Designing a minibinder against a Bartonella YadA-like protein

How does a small helical protein hold on to a surface made mostly of strands? This site, on a YadA-like family protein from Bartonella, mixes aromatic and aliphatic side chains with glycines, serines and a few charges. Any partner must displace water from that surface while giving buried polar groups something to bond with.

The target sequence: QMKLVLDDAKKYTDDRVTDLVNNGVNESKAYTDMKFETLNYAIEDVRKEARQAAAIGLAVSNLRYYDIPGSLSVSFGTGVWRSQSAFAIGAGYTSEDGNIRSNVSVTSAGGHWGIGAGITLRLR

The starting binder, 94 residues long: SLIDEVMAEIDETLEELAREDDSPEEAERLDRRAQRLTEMVAELSNEEKLRVLIFLAGAMEKYVPPEEAPEVAAAFLERAEQVREAIEARRASN

Modelled complex:
Amino acid sequence: QMKLVLDDAKKYTDDRVTDLVNNGVNESKAYTDMKFETLNYAIEDVRKEARQAAAIGLAVSNLRYYDIPGSLSVSFGTGVWRSQSAFAIGAGYTSEDGNIRSNVSVTSAGGHWGIGAGITLRLR
Amino acid sequence: SLIDEVMAEIDETLEELAREDDSPEEAERLDRRAQRLTEMVAELSNEEKLRVLIFLAGAMEKYVPPEEAPEVAAAFLERAEQVREAIEARRASN
């Protein structure tokens, strides 16, 4: 009689421990999976932004302006890097005496915008 | 007019860029837009190119958040005004 009561109590305790362990493992796995997915989204965003920045650099590098005194140039460039595209628009001006060149440009990739400007002085 | 077509094409290009399409087809479309714009702008006078520059400065206020480019946008407009004044001065001296 005493042995049967102990056996029943042991089985009940063992079943409850198994249930607690399984539930804890399942919830821990669900939490870990959610955090992993969140980190993957963040990593992909950073990767995408880096590719967009590279595409922007390619687009800007394709802008060309005439070096003719008094001229105004408008130039367009594109860039592609690892499936990311960028577009650049620039304007360049050379002064009437030819000694000063200036430019301004705007860029876009993935809804992000950039502006750049430059100046060149002819020495002597 | 050709300058109206240039401004419309620029506006459509900026609108397309705002949609954040990263497909390979988008890259090809942007390249075609750049080619068309280059060809059309080559036919513009310096005065018409200045109008395009002023249009671009206005487009910055429409499409670019103010916190990202406020000082450069203002400098962009200032440079356009300086070029406009130089063109007007040459015209007046003729």

Every structure and outcome here is computed, and none comes from an experiment. Each mutant is made from the best design so far, the incumbent, and its swaps carry forward only if it takes that place.

Problem 1. Does the E68P and A75L mutant outperform the starting design at binding?

Solution. No, it is predicted to underperform. In helix 4, Leu75 reaches target Val104 and Ile115, where alanine has no steady contact, while Pro68 gives up glutamate's faint touch on target Trp113. Either swap could be responsible.

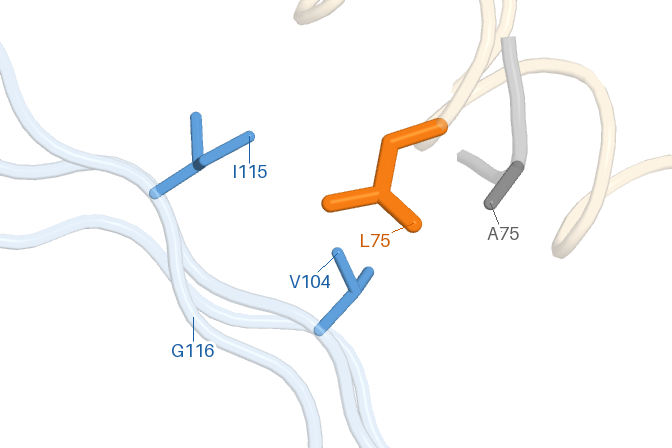
A75L beside target Val104, Ile115 and Gly116, with the old side chain gray, the new one orange and the target's residues blue. Only one of the repeated predictions is pictured each time, with dashes for its possible hydrogen bonds; the text goes by what most predictions agree on, which may be fewer bonds.

Problem 2. Explain what L50V and V72A do to binding.

Solution. They greatly enhance predicted binding, and this mutant becomes the incumbent. Position 50 in helix 3 only grazes target Leu72, before and after. In helix 4, Ala72 settles against target Ile115, which valine merely brushes. Binder Pro65, Ala75 and Phe76 gain contacts with target Trp113, Val104 and Ile89, respectively. Smaller side chains may let the helices sit closer, though neither swap can take sole credit.

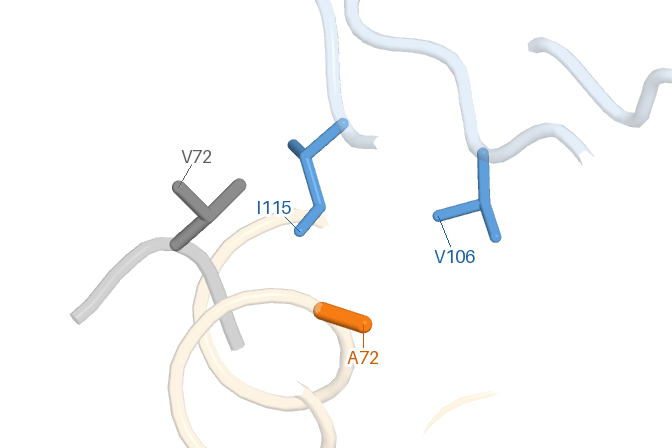
V72A near target Val106 and Ile115, with the old binder laid onto the new pose.

Problem 3. Could you check whether V64D gives the target a stronger partner than the incumbent?

Solution. No, a far weaker one is predicted. The binder's loop residue Val64 rests on target Trp113, and the mutant finds no reliable placement. A carboxylate is probably costly to bury against that aromatic ring.

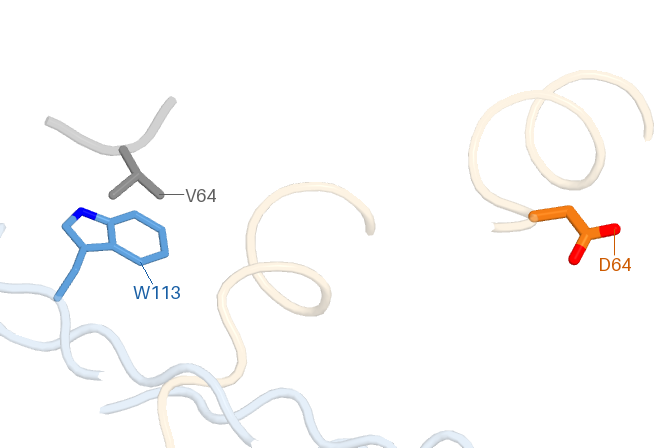
V64D beside target Trp113, with the mutant laid onto the earlier design's pose.

Problem 4. Before L17V and L53D go on the order sheet, do they hurt binding?

Solution. Yes, predicted binding suffers badly. Leu17 in helix 1 covers target Phe87, Ser108 and Trp113, and Leu53 in helix 3 meets target Leu72 and Ala91. The mutant has no dependable arrangement on the target. Shortening one leucine or replacing the other with a charge could each spoil a largely nonpolar fit.

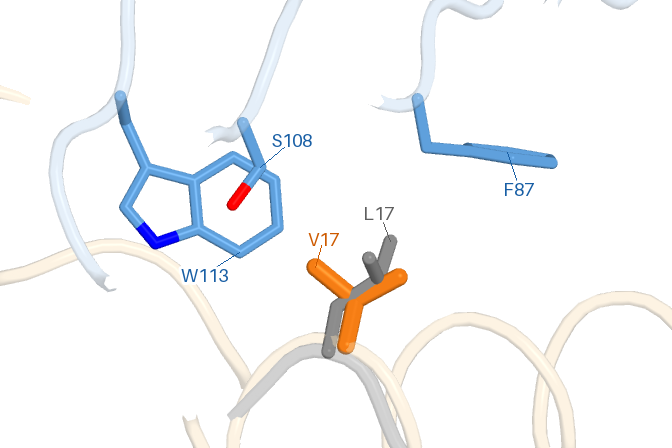
L17V with target Phe87, Ser108 and Trp113.

Problem 5. Does the V50K mutant outperform the incumbent?

Solution. No, it is predicted to underperform severely. Binder Val50 only skims target Leu72, yet with lysine the binding geometry becomes uncertain. So slight a contact does not explain the loss; the charge may disturb the binder's own packing.

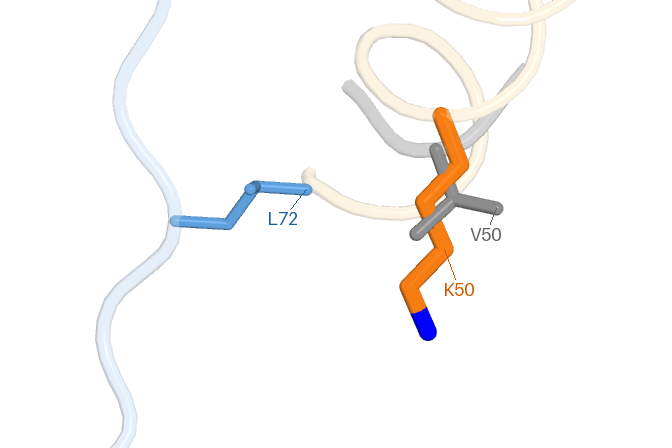
V50K near target Leu72.

Problem 6. Explain what A75W does to binding.

Solution. It greatly impairs modelled binding. Binder Ala75 touches target Val104, and tryptophan extends to target Ile115, Gly116 and Ala117 as well. Elsewhere, target Trp113 gains binder Tyr63 but loses Leu17 and Pro65, and binder Phe76 trades target Ile89 for Val104. The bulky ring seems to win its contacts by disturbing the surrounding fit.

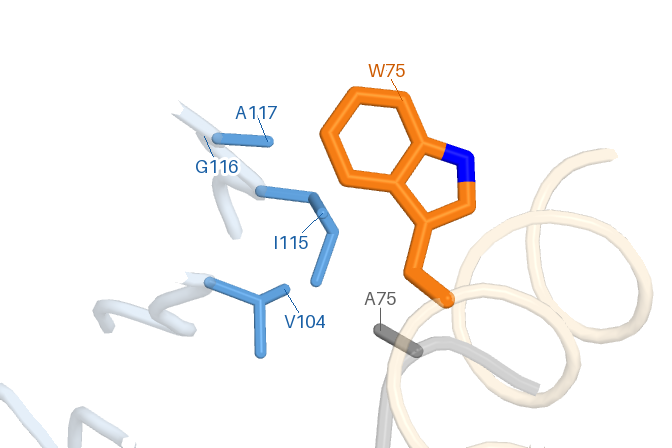
A75W with target Val104, Ile115, Gly116 and Ala117.

Problem 7. Do L37F and V83K give the target a stronger partner?

Solution. No, a much weaker one is expected. Leu37 in helix 2 lies against target Phe76, and Val83 in helix 4 against target Leu72 and Tyr93. The mutant cannot be placed with confidence. Extra bulk at the first patch or charge at the second could be the cause.

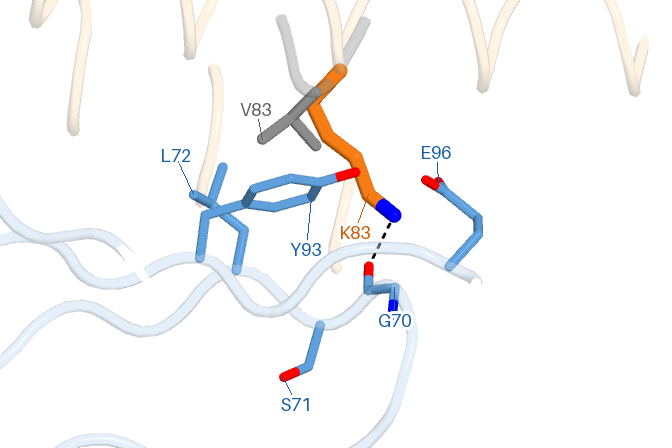
V83K near target Leu72, Tyr93 and Glu96.

Problem 8. Would L17I and V50P hurt binding?

Solution. Yes, computed binding suffers greatly. Binder Ile17 keeps target Phe87 but loses Ser108 and Trp113. Pro50 still grazes target Leu72, while nearby binder Asn46 loses its hydrogen bond to target Gly70 and binder Lys49 leaves target Val74. Proline may distort helix 3, and isoleucine's branching may limit its reach; the effects cannot be separated.

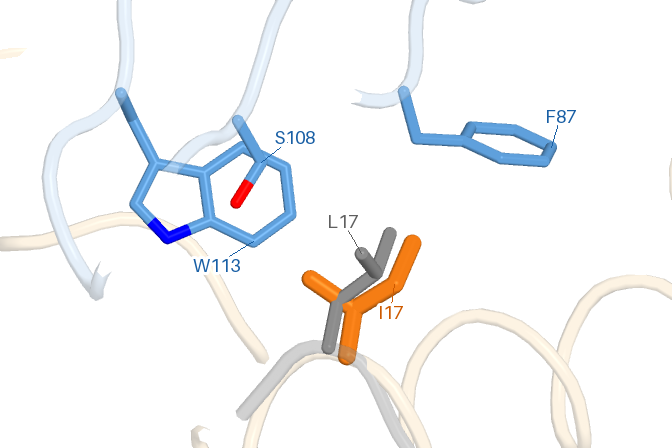
L17I with target Phe87, Ser108 and Trp113.

Problem 9. Does the A34I mutant outperform the incumbent?

Solution. No, it falls far short in predicted binding. Ala34 in helix 2 sits against target Phe87, and with isoleucine no trustworthy complex emerges. Both side chains are nonpolar, so the likely trouble is space: there may be room for little more than a methyl group.

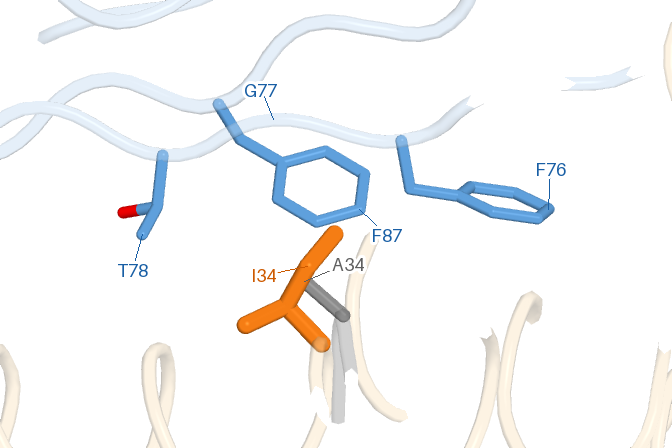
A34I among target Phe76, Gly77, Thr78 and Phe87.

Problem 10. Explain what Y63F and F76Q do to binding.

Solution. They sharply impair predicted binding, leaving the mutant's placement unresolved. Tyr63 in helix 3 only brushes target Trp113, whereas Phe76 in helix 4 spans target Ile89, Ala91 and Val106. A polar amide on that greasy patch is the likelier cause, although it is not tested alone.

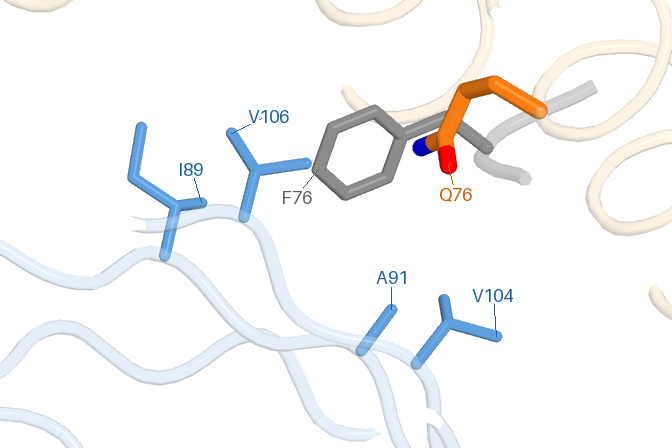
F76Q with target Ile89, Ala91, Val104 and Val106, the mutant laid onto the earlier design's pose.

Problem 11. Could you check whether E20G gives the target a stronger partner?

Solution. Yes, a stronger partner is predicted, and it becomes the incumbent. The binder's loop residue Glu20 presses on target Gly110 and Gly111, which glycine hardly reaches. In exchange, binder Asp22 gains a backbone hydrogen bond to target Gln84, and binder Pro24 meets target Ser83. Glycine's flexibility plausibly lets the loop settle more comfortably.

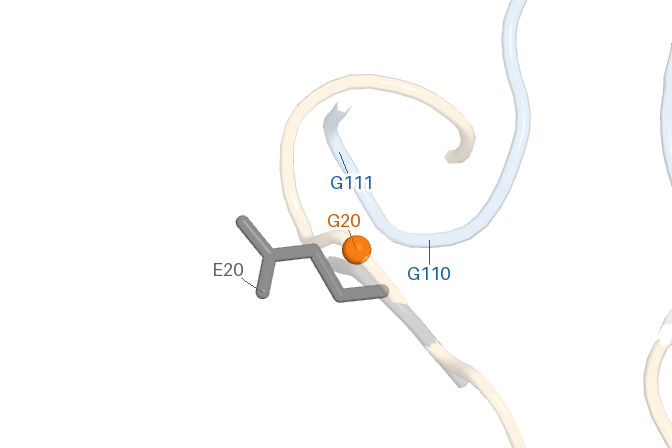
E20G beside target Gly110 and Gly111.

Problem 12. Before N46V goes on the order sheet, does it hurt binding?

Solution. No, it is predicted to be essentially neutral, so the incumbent stays. Asn46 in helix 3 hydrogen-bonds to the backbone of target Gly70 and Leu72, whereas valine leans on Leu72. Nonpolar contact may roughly repay the lost bonds.

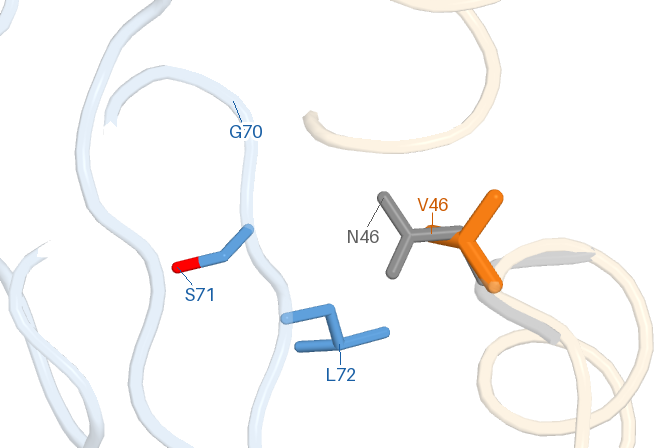
N46V with target Gly70, Ser71 and Leu72.

Problem 13. Does the L30A and F76L mutant outperform the incumbent?

Solution. No, it is predicted to underperform by a wide margin. Ala30 in helix 2 retains the contact with target Phe87, but binder Leu76 keeps only target Val106, losing Ile89 and Val104. The contacts with target Ser83 and Gln84 also go. Together, the smaller side chains probably cover too little nonpolar surface.

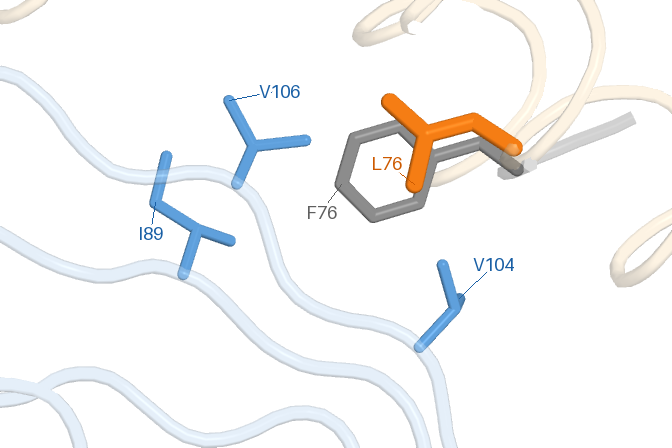
F76L with target Ile89, Val104 and Val106.

Problem 14. Explain what E68D does to binding.

Solution. It leaves modelled binding about unchanged and is not kept. Either acid at this helix 4 position only skirts target Trp113 and Ile115, which suggests that its length matters little.

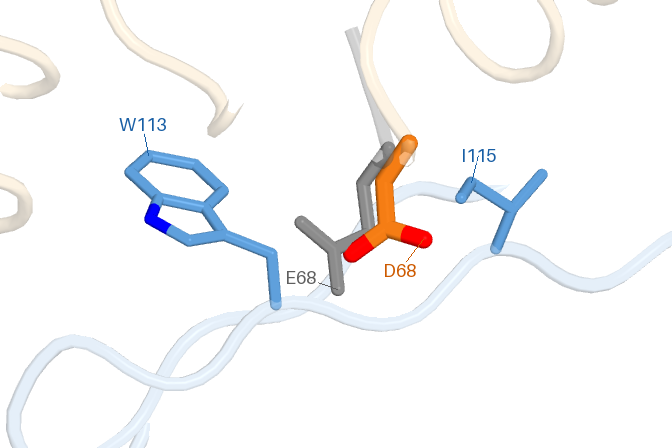
E68D near target Trp113 and Ile115.

Problem 15. Do G20Q and N46K give the target a stronger partner?

Solution. No, a far weaker one is computed. Binder Gln20 gains a hydrogen bond to the backbone of target Gly110, but Lys46 forfeits asparagine's bonds to target Gly70 and Leu72. Binder Leu14 and Leu17 also leave target Trp113. The new bond apparently cannot offset the pair's losses.

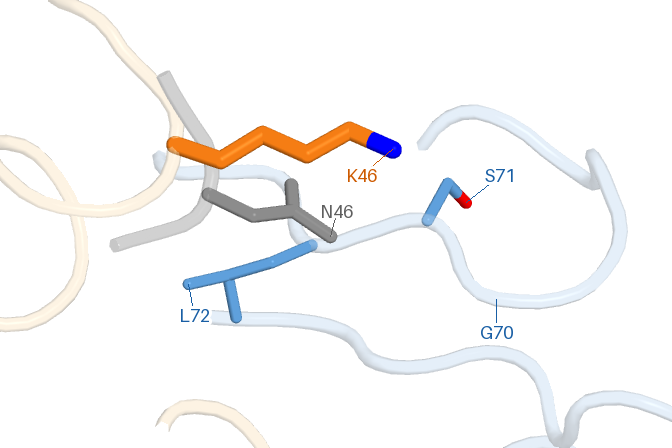
N46K with target Gly70, Ser71 and Leu72.

Problem 16. Would T13M hurt binding?

Solution. Yes, predicted binding suffers. Thr13 in helix 1 touches target Phe87, and methionine adds target Ile89. However, binder Asp22 loses its packing with target Lys48 and its bond to Gln84, and binder Pro24 leaves target Ser83. The longer side chain may nudge that loop out of position.

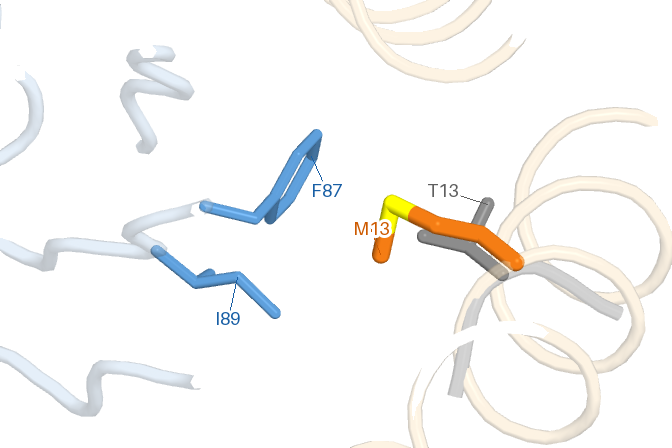
T13M beside target Phe87 and Ile89.

Problem 17. Does the A27I and L37Y mutant outperform the incumbent?

Solution. No, it is expected to underperform. In helix 2, Ile27 rests on target Ser85, which alanine only grazes, and Tyr37 keeps leucine's contact with target Phe76. Despite other new contacts, binder Asp22 loses its salt bridge to target Lys48, and binder Leu14 leaves target Trp113. The combined bulk may shift the binder.

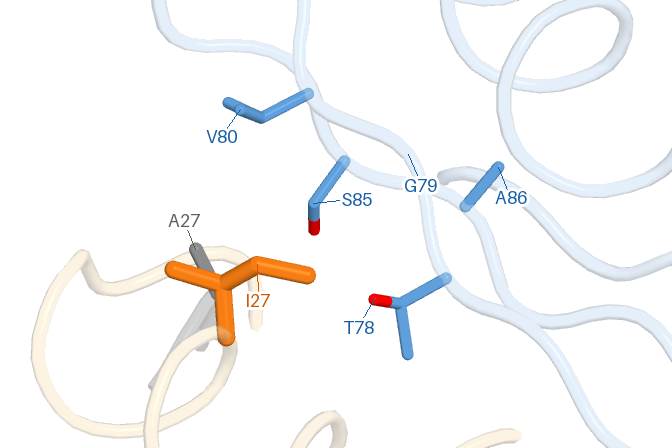
A27I near target Thr78, Val80 and Ser85.

Problem 18. Explain what V41T does to binding.

Solution. It leaves predicted binding much the same, and the incumbent stays. Val41 in helix 2 meets target Val74 and Phe76, and threonine keeps only the latter. Their similar shapes may explain why the hydroxyl is tolerated.

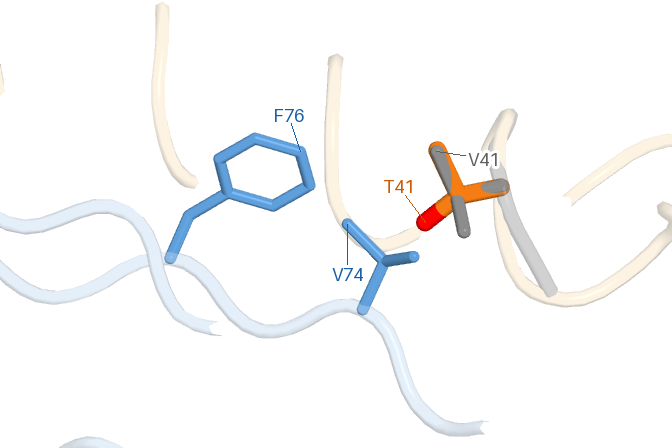
V41T with target Val74 and Phe76.

Problem 19. Could you check whether Y63H and R90Y give the target a stronger partner?

Solution. No, a much weaker one is predicted. Binder His63 loses tyrosine's light touch on target Trp113. In helix 4, Tyr90 trades arginine's salt bridge with target Glu96 for contacts with target Asn99, Ile100 and Leu121 and a hydrogen bond to the backbone of target Arg122. Contacts with target Ser83 and Gln84 also disappear. The lost charge pair may matter, but neither swap is isolated.

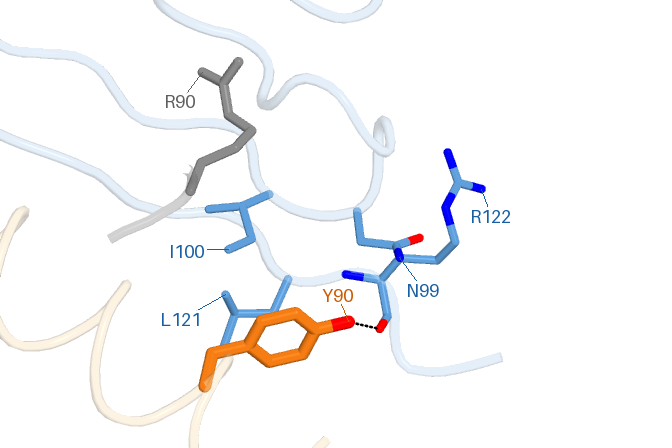
R90Y with target Asn99, Ile100, Leu121 and Arg122, the old binder laid onto the new pose.

The best design overall is mutant 11, which carries L50V, V72A and E20G. It is predicted to bind far better than the start, and its interface is modelled with confidence.

Its sequence: SLIDEVMAEIDETLEELARGDDSPEEAERLDRRAQRLTEMVAELSNEEKVRVLIFLAGAMEKYVPPEEAPEAAAAFLERAEQVREAIEARRASN

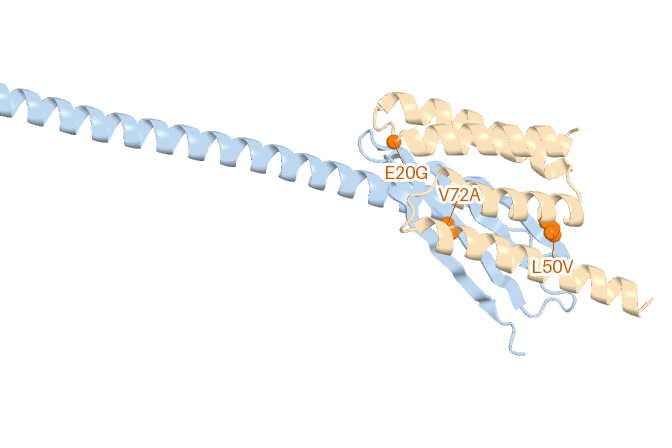
The whole final complex, with the target pale blue, the binder pale orange and the side chains that differ from the start as orange spheres.

What does this target want? The predictions favor a closely fitted nonpolar face. Binder Thr13, Leu17, Leu30 and Ala34 gather around target Phe87, while binder Leu14, Leu17, Val64 and Pro65 cover target Trp113. Binder Leu37 and Val41 meet target Phe76, and binder Leu53 and Val83 meet target Leu72. The binder's own Phe76 spreads an aromatic ring over target Ile89, Val104 and Val106.

They also favor small binder residues in particular places: alanine at 34 and 75, glycine at 20, and Val50 together with Ala72. Salt bridges from binder Asp22 to target Lys48 and from binder Arg90 to target Glu96 appear worth keeping, though neither is tested alone. There is latitude at binder positions 41, 46 and 68, which accept threonine, valine and aspartate, respectively.

The predictions argue against charge at binder positions 50 and 64 and extra bulk at 13, 34 and 75. Paired swaps suggest, less firmly, avoiding charge at 53 and 83, proline at 50, and replacements for Leu17 or Phe76. Above all, they favor side chains that preserve the surrounding fit, since a new contact often comes at the cost of others.